A nanobody against a Thermoactinomycetaceae antitoxin

The target, an antitoxin of a RelE/RelB toxin-antitoxin system from Thermoactinomycetaceae: MLMQPALSTDVRKNWSEFFDMVVRGKPQAVQRNRDLAMFIALPHMREILKRYRFTLEIIQEDDGSFTGELQEVDLMWNTDSIDQLKKILAQDLMEYARNYMEEFNLHFHSPNRRDHFPYVLHVLIHDNLVDIVKLIDGDLERT

The starting nanobody (VHH): QVQLQESGGGLVQPGGSLRLSCAASGTTIKYRALGWYRQAPGKERELVASISAYDYTHYAESVEGRFTISRDNVKNTLYLQMNSLKPEDTAMYYCRDYHSNSWGQGTQVTVSS

Computed backbone of the complex, before any changes:
Amino acid sequence: MLMQPALSTDVRKNWSEFFDMVVRGKPQAVQRNRDLAMFIALPHMREILKRYRFTLEIIQEDDGSFTGELQEVDLMWNTDSIDQLKKILAQDLMEYARNYMEEFNLHFHSPNRRDHFPYVLHVLIHDNLVDIVKLIDGDLERT
Amino acid sequence: QVQLQESGGGLVQPGGSLRLSCAASGTTIKYRALGWYRQAPGKERELVASISAYDYTHYAESVEGRFTISRDNVKNTLYLQMNSLKPEDTAMYYCRDYHSNSWGQGTQVTVSS
Repeated sequence: MLMQPALSTDVRKNWSEFFDMVVRGKPQAVQRNRDLAMFIALPHMREILKRYRFTLEIIQEDDGSFTGELQEVDLMWNTDSIDQLKKILAQDLMEYARNYMEEFNLHFHSPNRRDHFPYVLHVLIHDNLVDIVKLIDGDLERT
Repeated sequence: QVQLQESGGGLVQPGGSLRLSCAASGTTIKYRALGWYRQAPGKERELVASISAYDYTHYAESVEGRFTISRDNVKNTLYLQMNSLKPEDTAMYYCRDYHSNSWGQGTQVTVSS
């Protein structure tokens, strides 16, 4: 590994200094036996994740209802209220992201859902639904 | 190869109740958006109810408060509980999986005294 890891015993002994170096300095690798992990401050993680956004595609159905899809995570919804479409998809997205982490081995090791992980993580580092709605691009005007 | 099969339709008196079932095969319905539609003779097919991946629901105004959409992930089956049925609810009812854009063949509901 090109990055020099800190030994886990040294990190445990000097936790406050290590945490301050991560938050105020730079990402750090930690080694415990053969296992490696990384500690990354949340602002640096936001920089990594900022490009993982959601694309909302909307189709008006023959009956006048609207079908919306978040293409990156295969979430869909149909309703006759265009105003609620984005909100409900954002709510489903939050629930999917929580479930992904609760059952991480199931989702991450599925070939179809492995690529969802950075999107899931990007959702989970936000605080509320309003922030999640802001990650969703697209509307009916682009048709 | 998603396949959907509706059942539970029939003849019922006004004010009665009926529960429609939609058995799915070829996919699990867990975490999928699904819907119930209906088509009366001489009318276009219309949305009745839909359910999101995480069970948020939407109902057509004409059925809100009377119908309930739900799913059983163990039985891999979508339901429509229909209460306080009216003659205008008479139609062929279809289920739909939005992800595969698959439809069932339909089940007839007739509300007549």

The site spans target strands carrying Glu61 and Asp74 to Thr79, the adjoining loop residue Asp80, and a helix running through Ile88, Gln91, Asp92, Glu95, Tyr96 and Asn99. It mixes hydrophobic side chains, such as Met76 and Trp77, with acidic ones. The nanobody's CDR2 reaches both helix and strand, CDR3 lies against the strands, and CDR1 touches Met76 and Asn99. Residues are numbered sequentially along each chain, not by an antibody scheme.

All structures and outcomes here are computed predictions, not laboratory measurements. Each step makes a mutation in the nanobody and compares it with the reference, the best design up to that point.

The first step is A53Y in CDR2, where Ala53 hydrogen-bonds through its backbone to the target's Asp92. The variant ranks far lower than the starting design. No reliable complex is predicted, and a likely reason is that a backbone so close to the helix leaves little room for a ring.

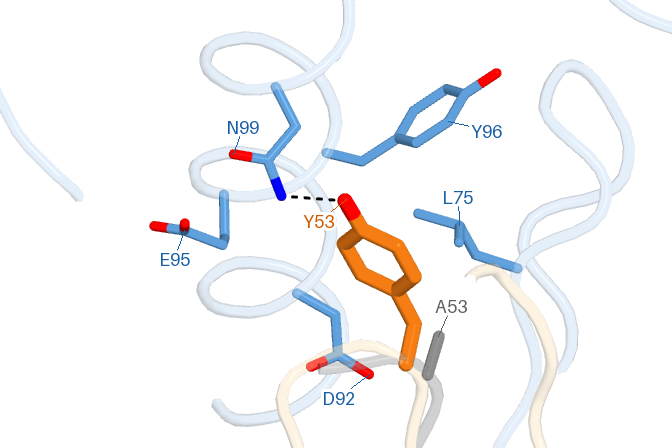
A53Y near the target's Leu75, Asp92, Glu95, Tyr96 and Asn99, with the old side chain gray, the new one orange and target residues blue. Each close-up shows one of several predicted models, with close polar atoms joined by dashes; the text counts only contacts that most of the models share.

H58F replaces a CDR2 histidine that lies against the target's Trp77, Thr79 and Asp80 and hydrogen-bonds to the latter two. The mutation is predicted to impair binding severely. The model cannot place the nanobody with confidence. Phenylalanine has no hydrogen-bonding groups on its ring, so it probably leaves this polar patch unsatisfied.

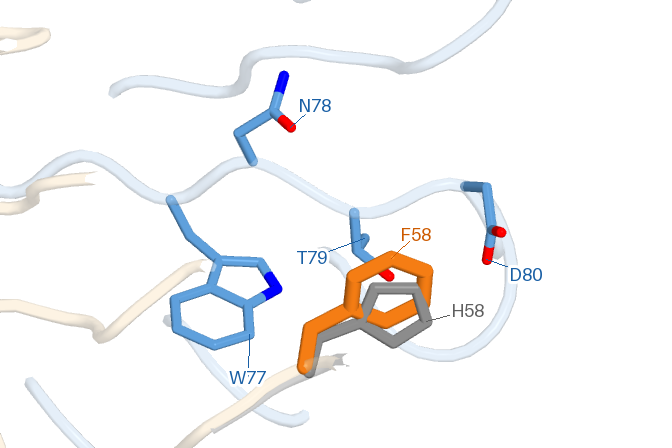
H58F, laid onto the reference's pose, beside the target's Trp77, Asn78, Thr79 and Asp80.

I51Y changes a CDR2 residue that only grazes the target's Trp77. By the score, the variant is far inferior. Its placement is uncertain, and so slight an original contact does not explain the drop. This position usually points into a nanobody's core, so tyrosine may disturb the support for the loop.

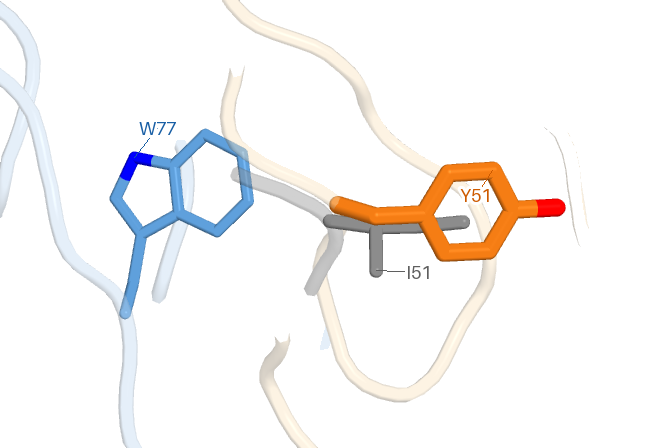
I51Y and the target's Trp77.

In CDR3, Tyr98 rests on the target's Met76 and Asn78 and hydrogen-bonds to Asn78. With Y98K, the design ranks much lower. No dependable binding mode emerges. Lysine might seem suited to an acidic target, but a flexible chain is probably a poor substitute for a broad ring over methionine.

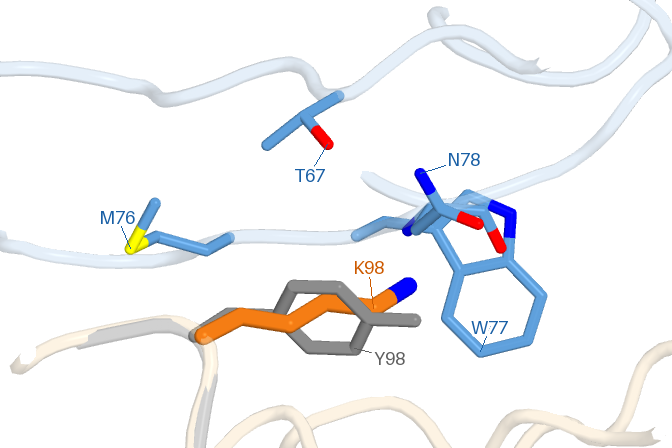
Y98K, superimposed on the reference's pose, with the target's Thr67, Met76, Trp77 and Asn78.

Y56W enlarges the CDR2 ring that sits against Ile88, Gln91 and Asp92 of the target helix. This variant is inferior by the score. The prediction does not settle on a pose, perhaps because the indole is too bulky for the space beside the helix.

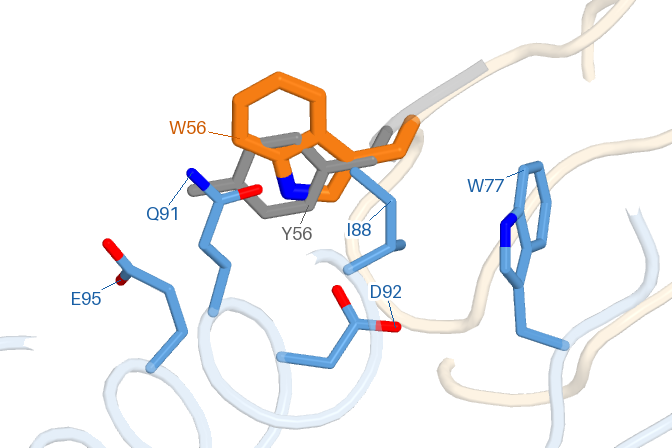
Y56W among the target's Trp77, Ile88, Gln91, Asp92 and Glu95.

Ala33 in CDR1 touches the target's Met76, and A33F puts a ring in place of its methyl group. Predicted binding is strongly impaired. There is no trustworthy complex to inspect, but alanine may already fill the available space, so that phenylalanine would hold the strand away.

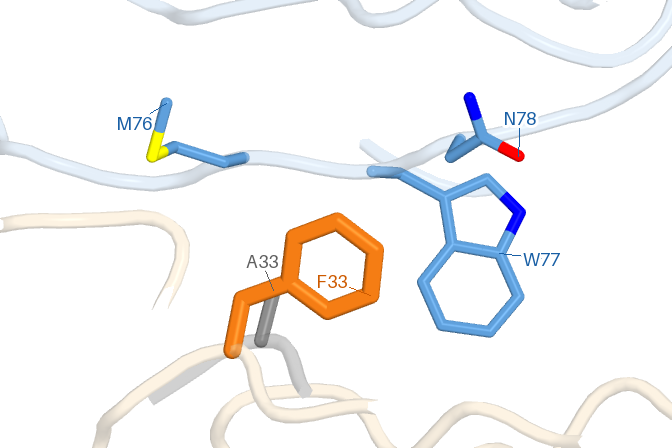
A33F facing the target's Met76, Trp77 and Asn78.

Y54F removes the hydroxyl from a CDR2 tyrosine that lies along the target's Asp92, Glu95, Tyr96 and Asn99, with its backbone hydrogen-bonded to Asp92. The variant ranks far higher and becomes the reference. Phe54 keeps all these contacts, while the nanobody's Tyr31 gains packing against the target's His107, and its Ser50 against Trp77. The hydroxyl had no modelled hydrogen bond to the target, so removing it may spare the cost of burying an unpaired polar group.

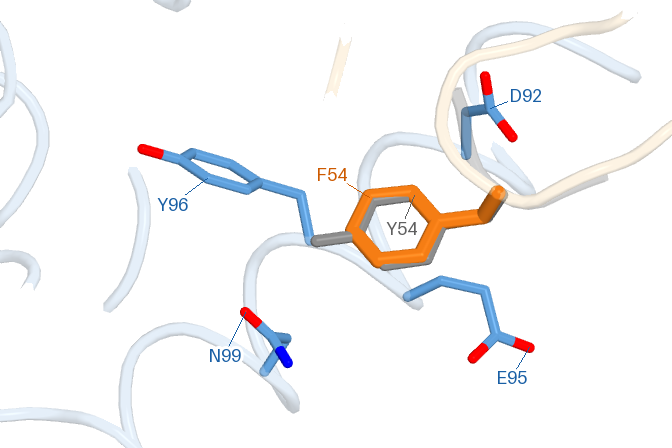
Y54F along the target's Asp92, Glu95, Tyr96 and Asn99.

The next step, on the Phe54 design, is H58R, at the histidine that meets the target's Trp77, Thr79 and Asp80. It is predicted to improve binding and is carried forward. Arg58 still lies against Trp77 and Thr79, forms a salt bridge with Asp80, and hydrogen-bonds to the backbone and side chain of Asn78. The nanobody's Ala33 gains contact with Trp77, although its Leu47 loses a backbone hydrogen bond to Asp63 and its Ser50 and Tyr98 lose their bonds to Asn78. Taken with H58F, this suggests that the patch rewards hydrogen-bond donors, especially a positively charged one.

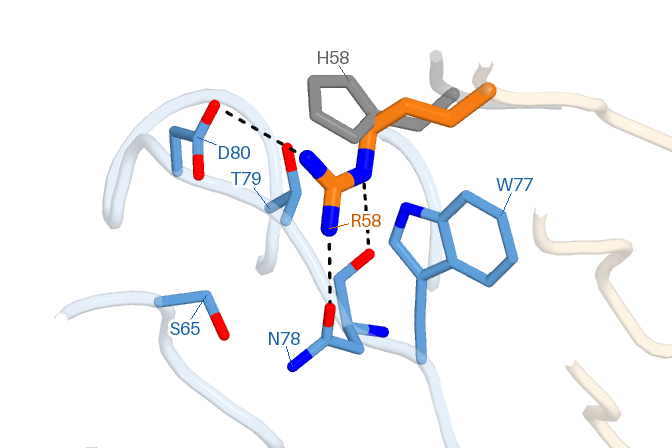
H58R with the target's Ser65, Trp77, Asn78, Thr79 and Asp80.

S52Y replaces a small CDR2 residue that touches the target's Trp77 and hydrogen-bonds to Asp92. The result ranks far below the reference. Its docking is unresolved. Serine fits between strand and helix, where tyrosine is probably too long to put its hydroxyl in the same place.

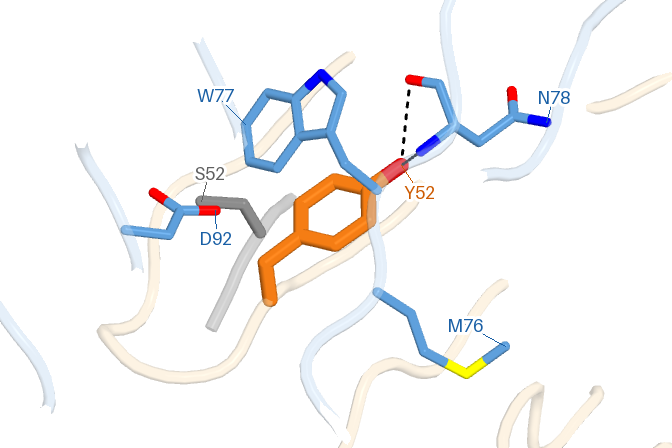
S52Y near the target's Met76, Trp77, Asn78 and Asp92.

In the current reference, Tyr56 lies against the target's Trp77 and Ile88, and Y56H gives it a smaller ring. The variant is superior by the score and becomes the new reference. His56 packs against Ile88 and Gln91 and hydrogen-bonds to Gln91 and Asp92, while the nanobody's Tyr31 picks up contact with the target's Arg113. The compact imidazole seems to suit this part of the helix by providing both packing and well-placed polar atoms.

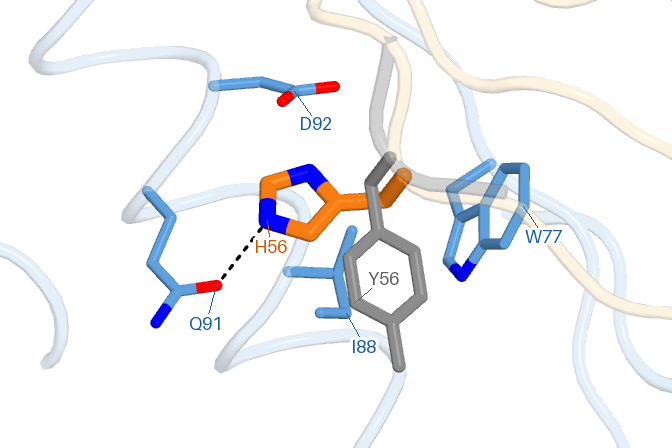
Y56H beside the target's Trp77, Ile88, Gln91 and Asp92.

A53G removes the methyl group from the alanine whose backbone bonds to the target's Asp92. The design ranks about level with the reference, which keeps Ala53. Gly53 only brushes Asp92. The nanobody's His56 gains contact with Trp77 as its Ser50 loses it. Alongside A53Y, this suggests that being small matters more here than the methyl group or the backbone bond.

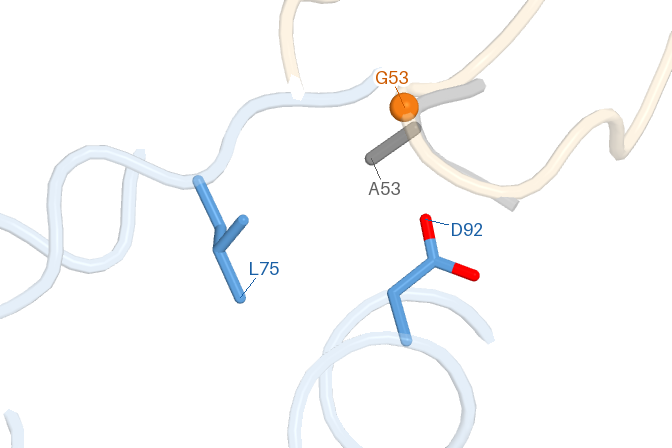
A53G with the target's Leu75 and Asp92.

Y98H shrinks the CDR3 ring that covers the target's Met76 and Asn78. The score judges it far inferior. His98 touches the same residues, though the nanobody's Tyr31 loses Arg113 and its Ser50 loses Trp77. The contacts at position 98 do not explain so large a fall, but a smaller, more polar ring may cover methionine less well.

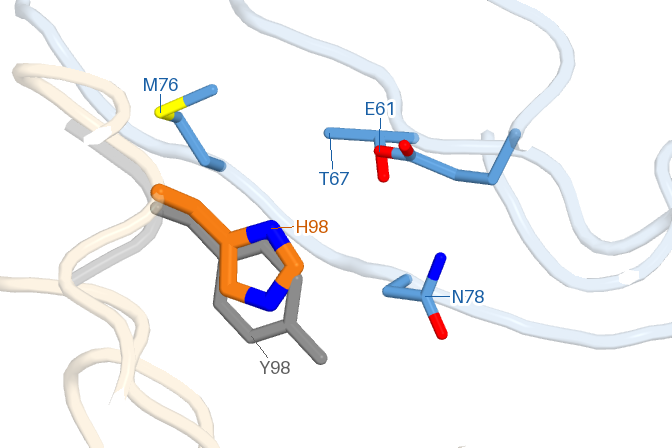
Y98H near the target's Glu61, Thr67, Met76 and Asn78.

Y98N puts a short amide in place of the same tyrosine over the target's Met76 and Asn78. This mutation is predicted to impair binding greatly. The complex is no longer modelled with confidence. As with lysine and histidine, the likely cause is the loss of tyrosine's broad aromatic face.

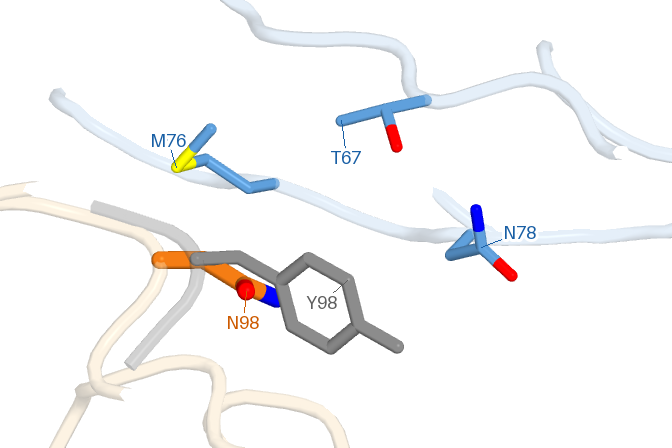
Y98N with the target's Thr67, Met76 and Asn78.

S52F changes the serine that touches the target's Trp77 and bonds to Asp92. The variant ranks much lower. Phe52 lies against Trp77 and Asn78, but the bond to Asp92 is gone, as are the nanobody's Ala53 bond to Asp92, His56 contact with Ile88 and Ser50 contact with Trp77. Its Lys30, His56 and Arg58 make new contacts with Arg113, Trp77 and Asn78, respectively, which apparently do not compensate. A ring here probably pries CDR2 away from the helix, which would also account for S52Y.

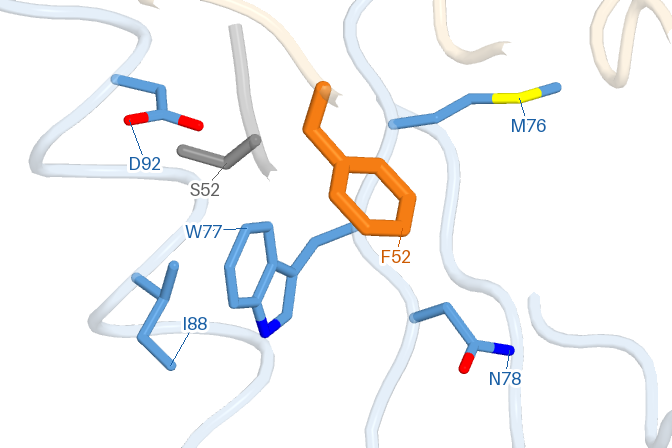
S52F among the target's Met76, Trp77, Asn78, Ile88 and Asp92.

H56F replaces the histidine that packs against the target's Ile88 and Gln91 and hydrogen-bonds to Gln91 and Asp92. It ranks lower, so His56 stays. Phe56 rests on Trp77 and Ile88, much as tyrosine did before Y56H, and makes no hydrogen bonds. The polar links to the helix therefore appear to be histidine's advantage.

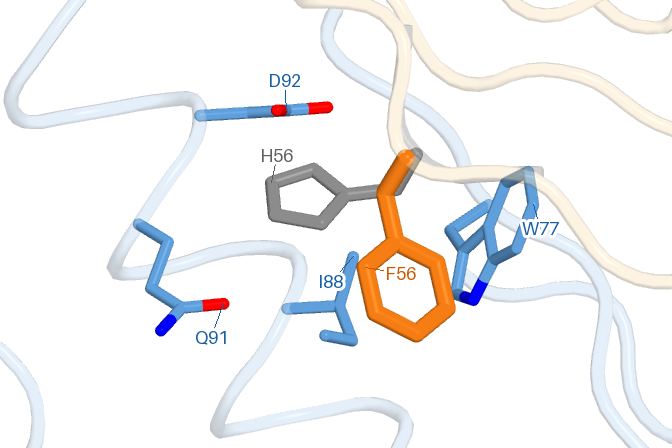
H56F beside the target's Trp77, Ile88, Gln91 and Asp92.

The best design overall carries Y54F, Y56H and H58R, ranks far higher than the start, and has a confidently predicted interface: QVQLQESGGGLVQPGGSLRLSCAASGTTIKYRALGWYRQAPGKERELVASISAFDHTRYAESVEGRFTISRDNVKNTLYLQMNSLKPEDTAMYYCRDYHSNSWGQGTQVTVSS

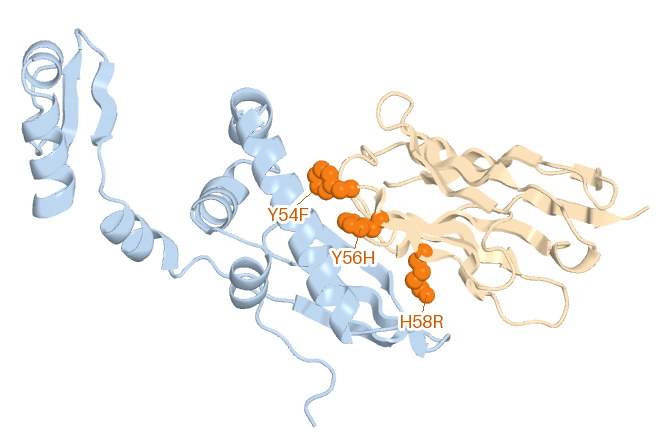
The whole final complex, with the target pale blue, the nanobody pale orange and the side chains that differ from the start as orange spheres.

The predictions favor a binder whose CDR2 bridges the target's helix and strand. They prefer phenylalanine to tyrosine at nanobody position 54, along Asp92, Glu95, Tyr96 and Asn99. At 56 they favor a compact polar ring that can bond to Gln91 and Asp92, and at 58 an arginine that reaches Asn78 and Asp80. Position 52 does best with its small hydrogen-bonding serine, and 33 and 53 with small side chains. In CDR3, tyrosine at 98 over Met76 and Asn78 outranks every replacement tried. The nanobody's Tyr31, His99 and Arg96, the last in a salt bridge with Glu61, also contribute contacts, but their importance is untested.

The predictions disfavor aromatic rings at 33, 51, 52 and 53, larger or nonpolar rings at 56, a nonpolar ring at 58, and smaller or charged side chains at 98.